# Side-chain replacements in a minibinder against an MIP18 family-like domain

The target was a bacterial MIP18 family-like domain-containing protein.

Target sequence: MEKREILEILKRVYDPDYVDQSIVDMGLVSEEDITIKDQEIQIAYGLTAPMCPFSAAIGLMIQYAIEKKLGLPVTVRLKEEHRQAGVMEEVLKDPQKCQELISKLHEFGIMERCVRL

Starting binder sequence: SRYGFLADDLEHVLRNTRDPRRAYNLLSQLKHYVEMFLRDQEDPDSEDARELREIKRRYDEALERLRRQ

Folding the sequences together gives this model.
């Protein structure tokens, strides 16, 4: 498994506000943001603007897309340059919060619209 | 502040989202984060808890205004 394979999956993930550009096209994640260690995948991601309202959602969509396509565990992290990175680290590390937010993404149809595998 | 980004998100949506229905939907989703973080506060009198309650008040006010449009 190579970083390019992961990038091809991420080209199918979109920001809810930018329907014509994937998160890769927008520069929110690139090859250097992907780390693969012992079949574990770690991905750092950015936001389109300092005040992006979908901070955790993009991370959860990345995780969902890769786990669905490859069946491998994925850890996501909002890049430290974003002021909410510390709070999002706590959210993304908490399985119960992640499940609650994932349920909301499905409820509002965001996961289906933004993860186009 | 730790949760100040949620107040910034509120202002961003109100400034940049022209469709009131879309703004309402975005703020409703963001308010879920505010409520989730409020549930996590161990000390209801902490600075963080007070900030989150004020942010929630601002979200509720904005949502009510948008609902009336």
């Amino acid at each position: 498994m190579e970083k390019r394979e992961i990038l091809e999956i991420l080209k199918r993930v979109y920001d809810p506000d930018y329907v014509d550009q994937s998160i890769v096209d927008m520069g929110l994640v690139s090859e250097e943001d992907i780390t693969i260690k012992d079949q574990e995948i770690q991905i750092a991601y950015g936001l389109t603007a300092p005040m992006c309202p979908f901070s955790a959602a993009i991370g959860l969509m990345i995780q969902y897309a890769i786990e669905k396509k490859l069946g491998l565990p994925v850890t996501v992290r909002l890049k430290e340059e974003h002021r909410q990175a510390g709070v999002m680290e706590e959210v993304l590390k908490d399985p119960q919060k992640c499940q609650e937010l994932i349920s909301k993404l499905h409820e509002f149809g965001i996961m289906e619209r933004c993860v186009r595998l | 502040s730790r949760y100040g980004f949620l107040a910034d998100d509120l202002e961003h949506v109100l400034r940049n989202t022209r469709d009131p229905r879309r703004a309402y939907n975005l703020l409703s989703q963001l308010k879920h984060y505010v409520e989730m973080f409020l549930r996590d506060q161990e000390d209801p009198d902490s600075e963080d808890a007070r900030e989150l309650r004020e942010i929630k008040r601002r979200y509720d006010e904005a949502l009510e205004r948008l609902r009336r449009q």

All structures and effects on binding were computed from models of the complex, and none was measured.

## Helix 2 and the N-terminal loop

Introducing L26→H and Y33→E together into binder helix 2 increased its predicted affinity for the target. L26 had only grazed target F54, whereas H26 lay against P50, C52 and P53 of the same target loop. Y33 had rested on target A56 and L101, while E33 met target F54 and S55 and hydrogen-bonded to the backbone of S55 and A56.

Elsewhere, binder S1 gained a backbone hydrogen bond to target R83, binder F37 reached target M88, and binder L30 left target P53. A carboxylate suits exposed backbone amides, which may have helped, but neither replacement was tested alone. Both were carried forward.

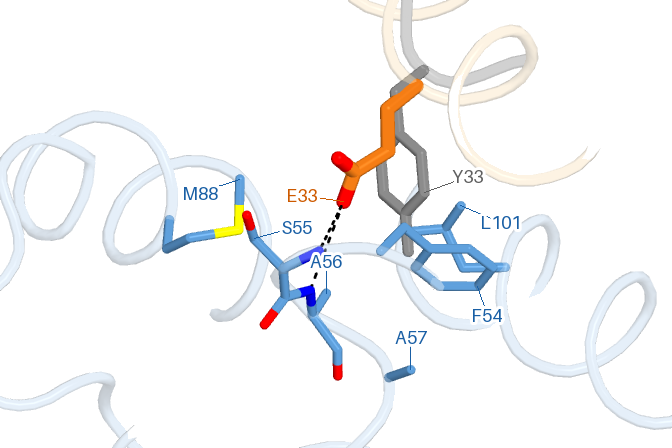
Y33→E beside target F54, S55, A56 and L101, with the old side chain in gray, the new one in orange and target residues in blue. The close-ups each come from a single predicted structure, whose polar contacts are dashed; only those that persist from model to model count as bonds in the text.

The R2→P mutant was predicted to bind far more loosely than the running best. In the binder's N-terminal loop, R2 had leaned on target V87 and formed a salt bridge with target E90. The mutant could not be placed reliably on the target, so its contacts were unknown. Proline removes the charge and restricts the backbone, and either change may have mattered in this design. R2 was retained.

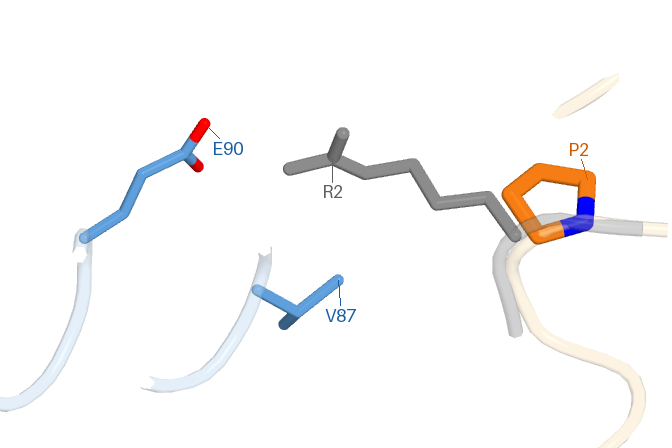
R2→P, with the mutant laid onto the earlier design's pose near target V87 and E90.

The helix 2 pair Q29→R and D40→N seemed to hurt predicted binding severely. Binder Q29 had touched target P53 and F108, and binder D40 had formed a salt bridge with target K97. No dependable arrangement of the complex emerged for the mutant. A new charge beside nonpolar residues or the loss of the charge facing K97 could have been responsible, but the two could not be separated. Neither replacement was kept.

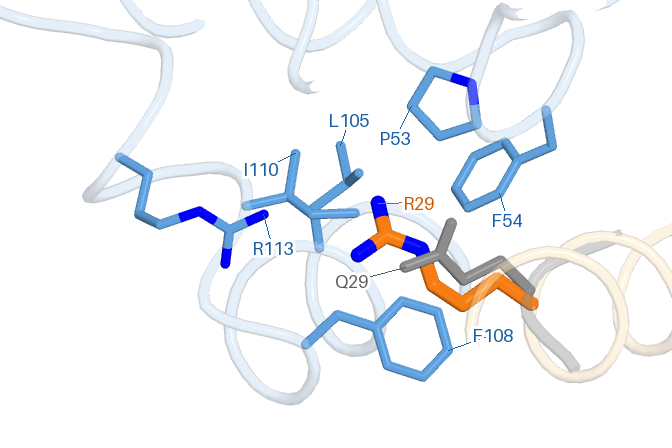
Q29→R, with the mutant superposed on the earlier pose near target P53, F54, F108 and R113.

Introducing R2→Q greatly decreased the binder's predicted affinity, and the binding pose was again uncertain. Glutamine lacks proline's backbone restriction but likewise cannot form a salt bridge with target E90. This suggested that the design, at this stage, relied on the arginine's charge or its reach along target V87. The running best was unchanged.

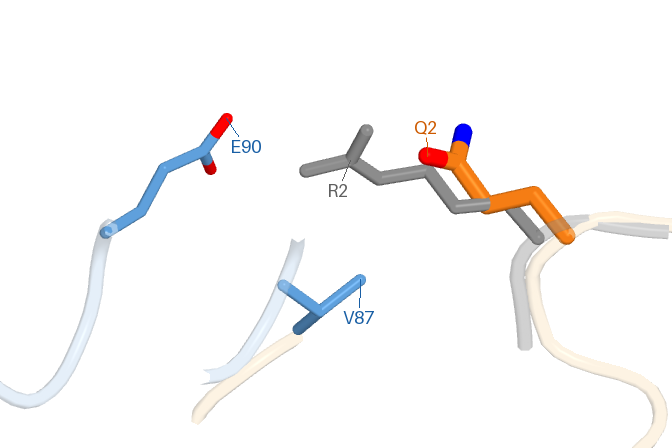
R2→Q, with the mutant laid onto the earlier pose beside target V87 and E90.

## Helix 1 and the following loop

With L6→W in helix 1, the binder was predicted to hold the target far more tightly than the running best did. L6 had made no consistent contact, whereas W6 reached target V87. The larger indole ring plausibly spanned a gap that leucine could not, covering more nonpolar surface.

The binder also shifted on the target, so the gain may not have been purely local. Binder D9 and H12 settled against target P53, while binder R22 approached the like-charged target R113. Binder S1 lost its hydrogen bond to target R83, binder F5 left that same residue, and binder E33 left target F54. W6 was carried forward.

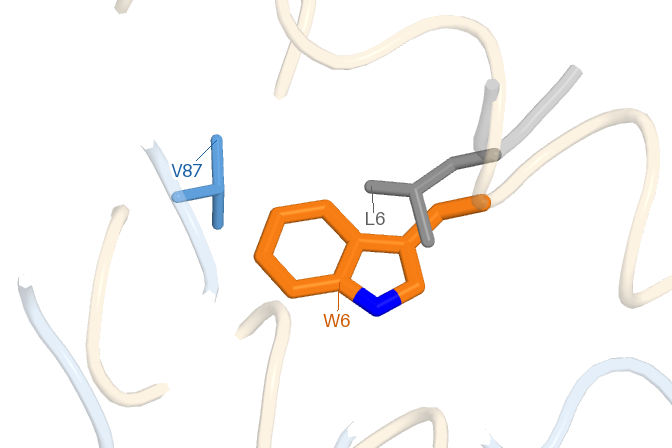
L6→W next to target V87.

R18→P, in the loop after binder helix 1, appeared to weaken modelled binding. Neither arginine nor proline engaged the target consistently, and the only new contact was between binder L30 and target F54. The contacts did not explain the decline, although proline may have constrained the loop unfavorably. The replacement was dropped.

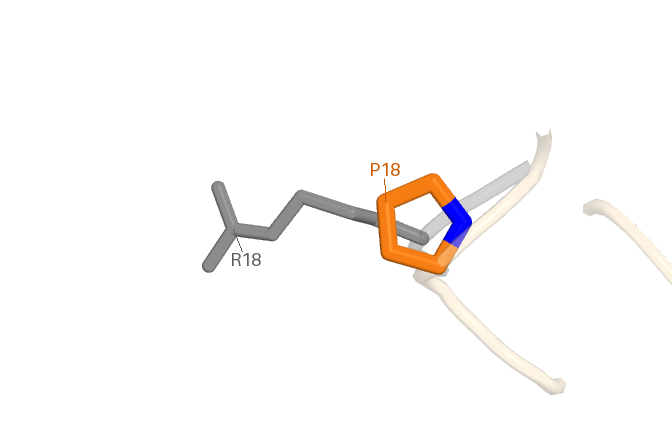
R18→P, with the old binder laid onto the new pose and no target residue close enough to be drawn.

## The middle of helix 2 and outlying positions

Introducing Q29→F raised the binder's predicted affinity. In the running best, Q29 had lain against target L105 and I110 and hydrogen-bonded to the L105 backbone. F29 gave up that bond but kept both neighbors and extended to target A57, L101 and K104. Binder H26 also gained contact with target P16, and binder L30 with target F54. An aromatic ring probably suited this largely aliphatic patch better than a polar amide did. F29 joined the running best.

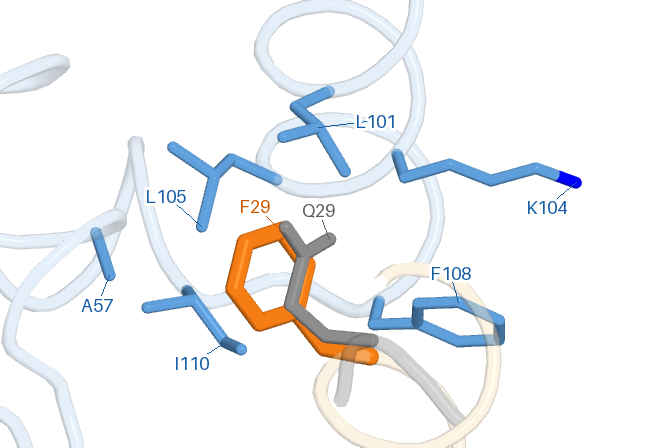
Q29→F among target A57, L101, K104, L105 and I110.

The N25→A mutant was predicted to be on par with the running best. Binder N25, in helix 2, had rested against target F108, while the shorter alanine only brushed target F108 and I110. The asparagine's contact therefore seemed to contribute little. The mutant was not adopted.

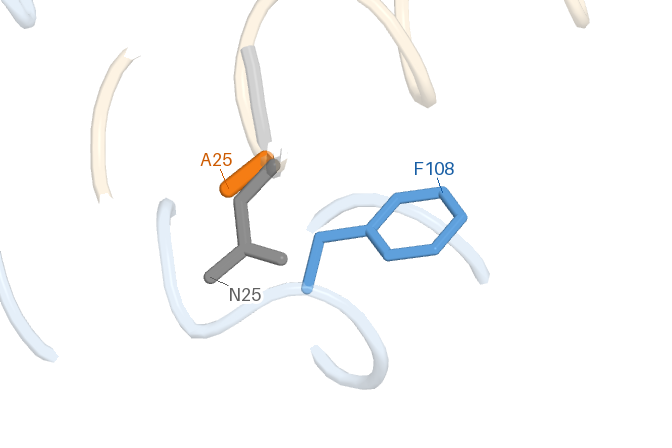
N25→A beside target F108.

Combining N25→A with D45→N seemed not to matter for predicted binding. Binder A25 again only skimmed target F108 and I110. Position 45, in a binder loop, had no lasting contact as either aspartate or asparagine, which probably explained why its charge was dispensable. Neither replacement was carried forward.

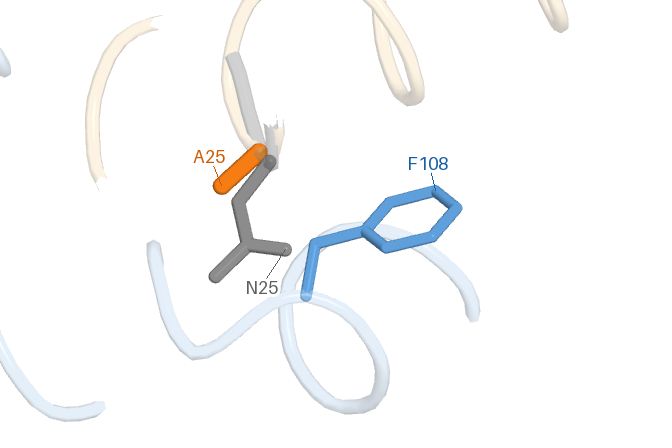
N25→A in the double mutant with D45→N, shown with target F108.

Introducing E54→R into binder helix 3 left the expected affinity essentially unchanged. Neither side chain made a stable contact with the target, so the charge reversal presumably had no partner to attract or repel. E54 was retained.

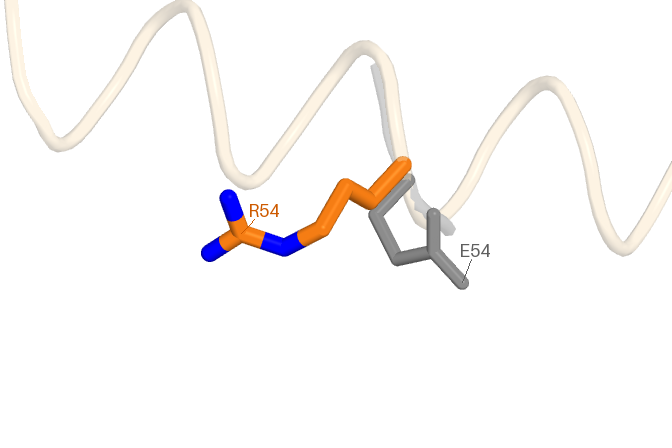
E54→R, with no target residue near enough to be drawn.

A mutant carrying G4→A and N25→A was computed to bind about as well as the running best. In binder helix 1, G4 had made glancing contact with target R83, and A4 had no regular partner. Binder A25 again made lighter contact with target F108 than N25 had, and binder L30 lost touch with target F54. Alanine generally favors a helix more than glycine does, but no net benefit appeared, and the pair was set aside.

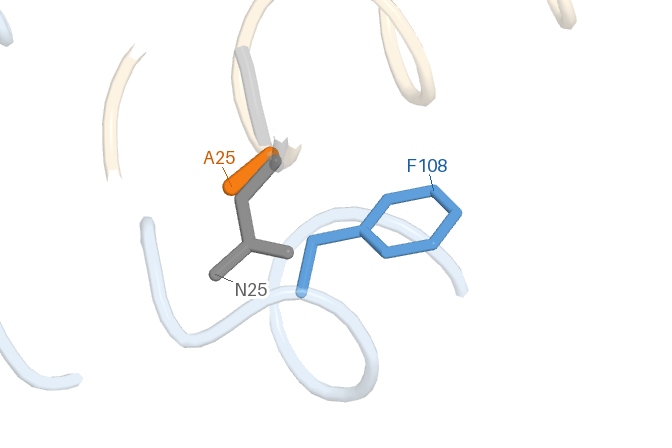
N25→A in the double mutant with G4→A, shown with target F108.

F29→N appeared to damage predicted binding badly. Where binder F29 had fitted among target A57, L101, K104, L105 and I110, asparagine touched only target P53, and the pose shifted. Binder D9 moved from target P53 to M51 and formed a salt bridge with target R83, while binder H26 hydrogen-bonded to the M51 backbone. Binder F5 lost target M88, and binder H12 lost target P53.

The new polar bonds apparently could not make up for the vacated patch. Together with the comparison against glutamine, this pointed to a preference for a large nonpolar side chain at position 29. F29 stayed.

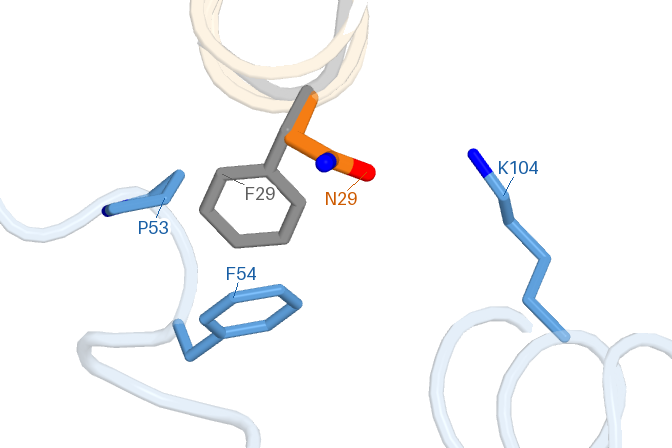
F29→N, with the old binder laid onto the new pose near target P53, F54 and K104.

## Helix 3 and the flanks of the interface

Introducing E51→L and K56→I into binder helix 3 made no appreciable difference to predicted affinity. Neither position held a contact with the target before or after, although binder L30 drew away from target F54. Added hydrophobicity seemed to offer nothing where it met no target surface. Neither replacement was kept.

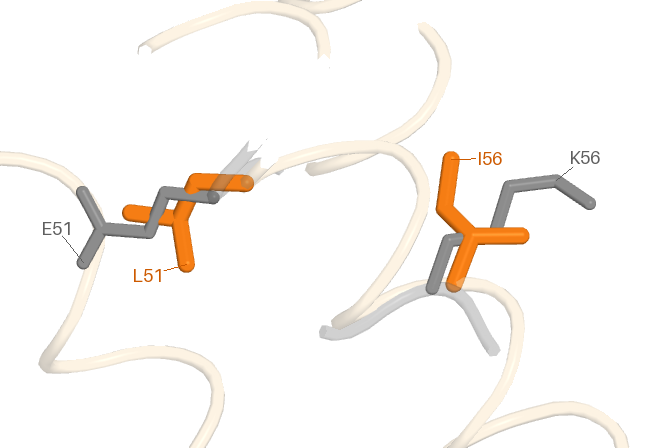
E51→L and K56→I, with no target residue close enough to be shown.

The helix 2 mutant with H26→V and F37→W was predicted to bind more loosely than the running best. Binder H26 had contacted target P16, F54 and I110 and hydrogen-bonded to target R113, whereas valine kept only F54. Binder W37 preserved the phenylalanine's contacts with target V87, E90 and V91 but lost K97. Binder R22 gained a hydrogen bond to the backbone of target P16, and binder L30 lost target F54.

Losing the histidine's reach and hydrogen bond was a plausible cause, but the bulkier tryptophan could also have contributed. H26 and F37 were retained.

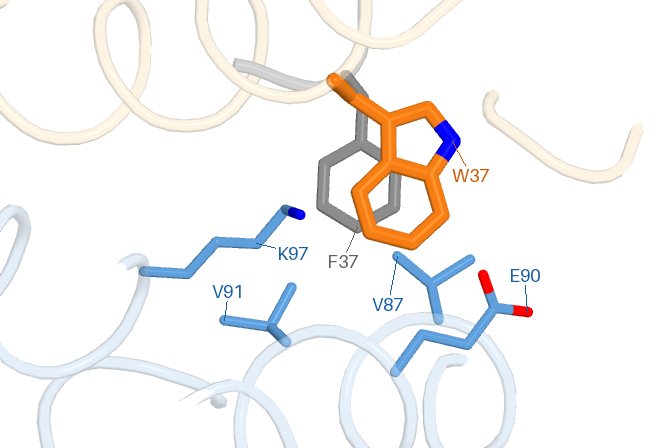
F37→W beside target V87, E90, V91 and K97.

R2→P, tested again on the current running best, seemed to have little effect on modelled binding. The proline lost the salt bridge with target E90 and only grazed target V87. The same replacement had been very costly before W6 and F29 were present, so the improved interface had probably become less dependent on the arginine. With no gain from proline, R2 stayed.

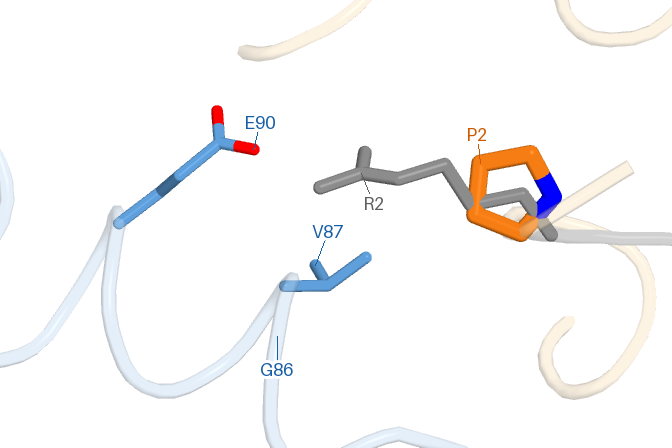
R2→P near target G86, V87 and E90.

Introducing L63→I into binder helix 3 left the computed affinity about the same. Neither isomer made a persistent contact with the target. Binder H32 no longer rested against target E100, at no evident cost. The replacement was not adopted.

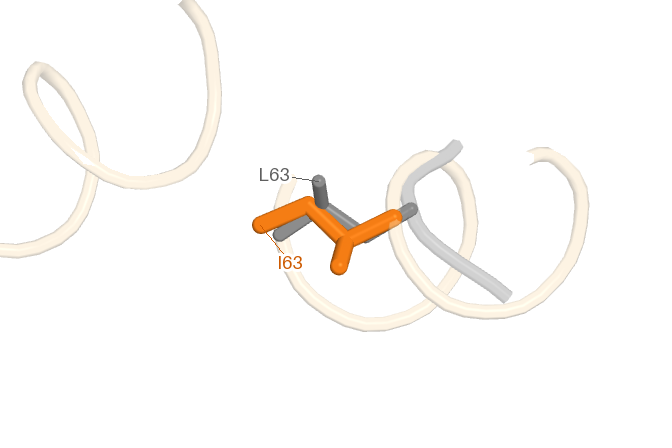
L63→I, with no target residue close enough to be drawn.

## The interface as a whole

The best design overall carried L6→W, L26→H, Q29→F and Y33→E. Its interface was modelled with confidence, and it was predicted to bind far better than the starting binder.

Final binder sequence: SRYGFWADDLEHVLRNTRDPRRAYNHLSFLKHEVEMFLRDQEDPDSEDARELREIKRRYDEALERLRRQ

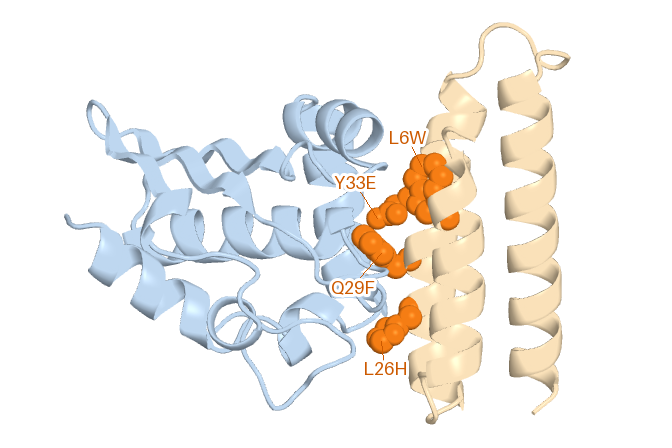
The whole final complex, with the target in pale blue, the binder in pale orange and the side chains that differ from the start as orange spheres.

The predictions most clearly favored large aromatic side chains at two binder positions: tryptophan at 6, against target V87, and phenylalanine at 29, in the patch around target A57, L101, L105 and I110. Binder Y3, F5 and F37 added further rings around target V87. Histidine at 26 and glutamate at 33 were favored as a pair. H26 ended beside target P16, F54 and I110 with a hydrogen bond to R113, while E33 ended against target L101 without its earlier backbone bonds.

Complementary charges completed the modelled interface, with binder R2, D8, R39 and D40 paired with target E90, R83, E100 and K97, respectively. Of these binder residues, only R2 was replaced on its own, and its importance depended on the rest of the design.

The predictions argued against a small polar residue at binder position 29, proline at 18, and the combinations Q29→R with D40→N and H26→V with F37→W. Replacements at binder positions 4, 25 and 45 and in helix 3 were tolerated but brought no gain. Overall, they favored a binder that placed nonpolar bulk where it could reach the target's hydrophobic patches while keeping the surrounding polar partners.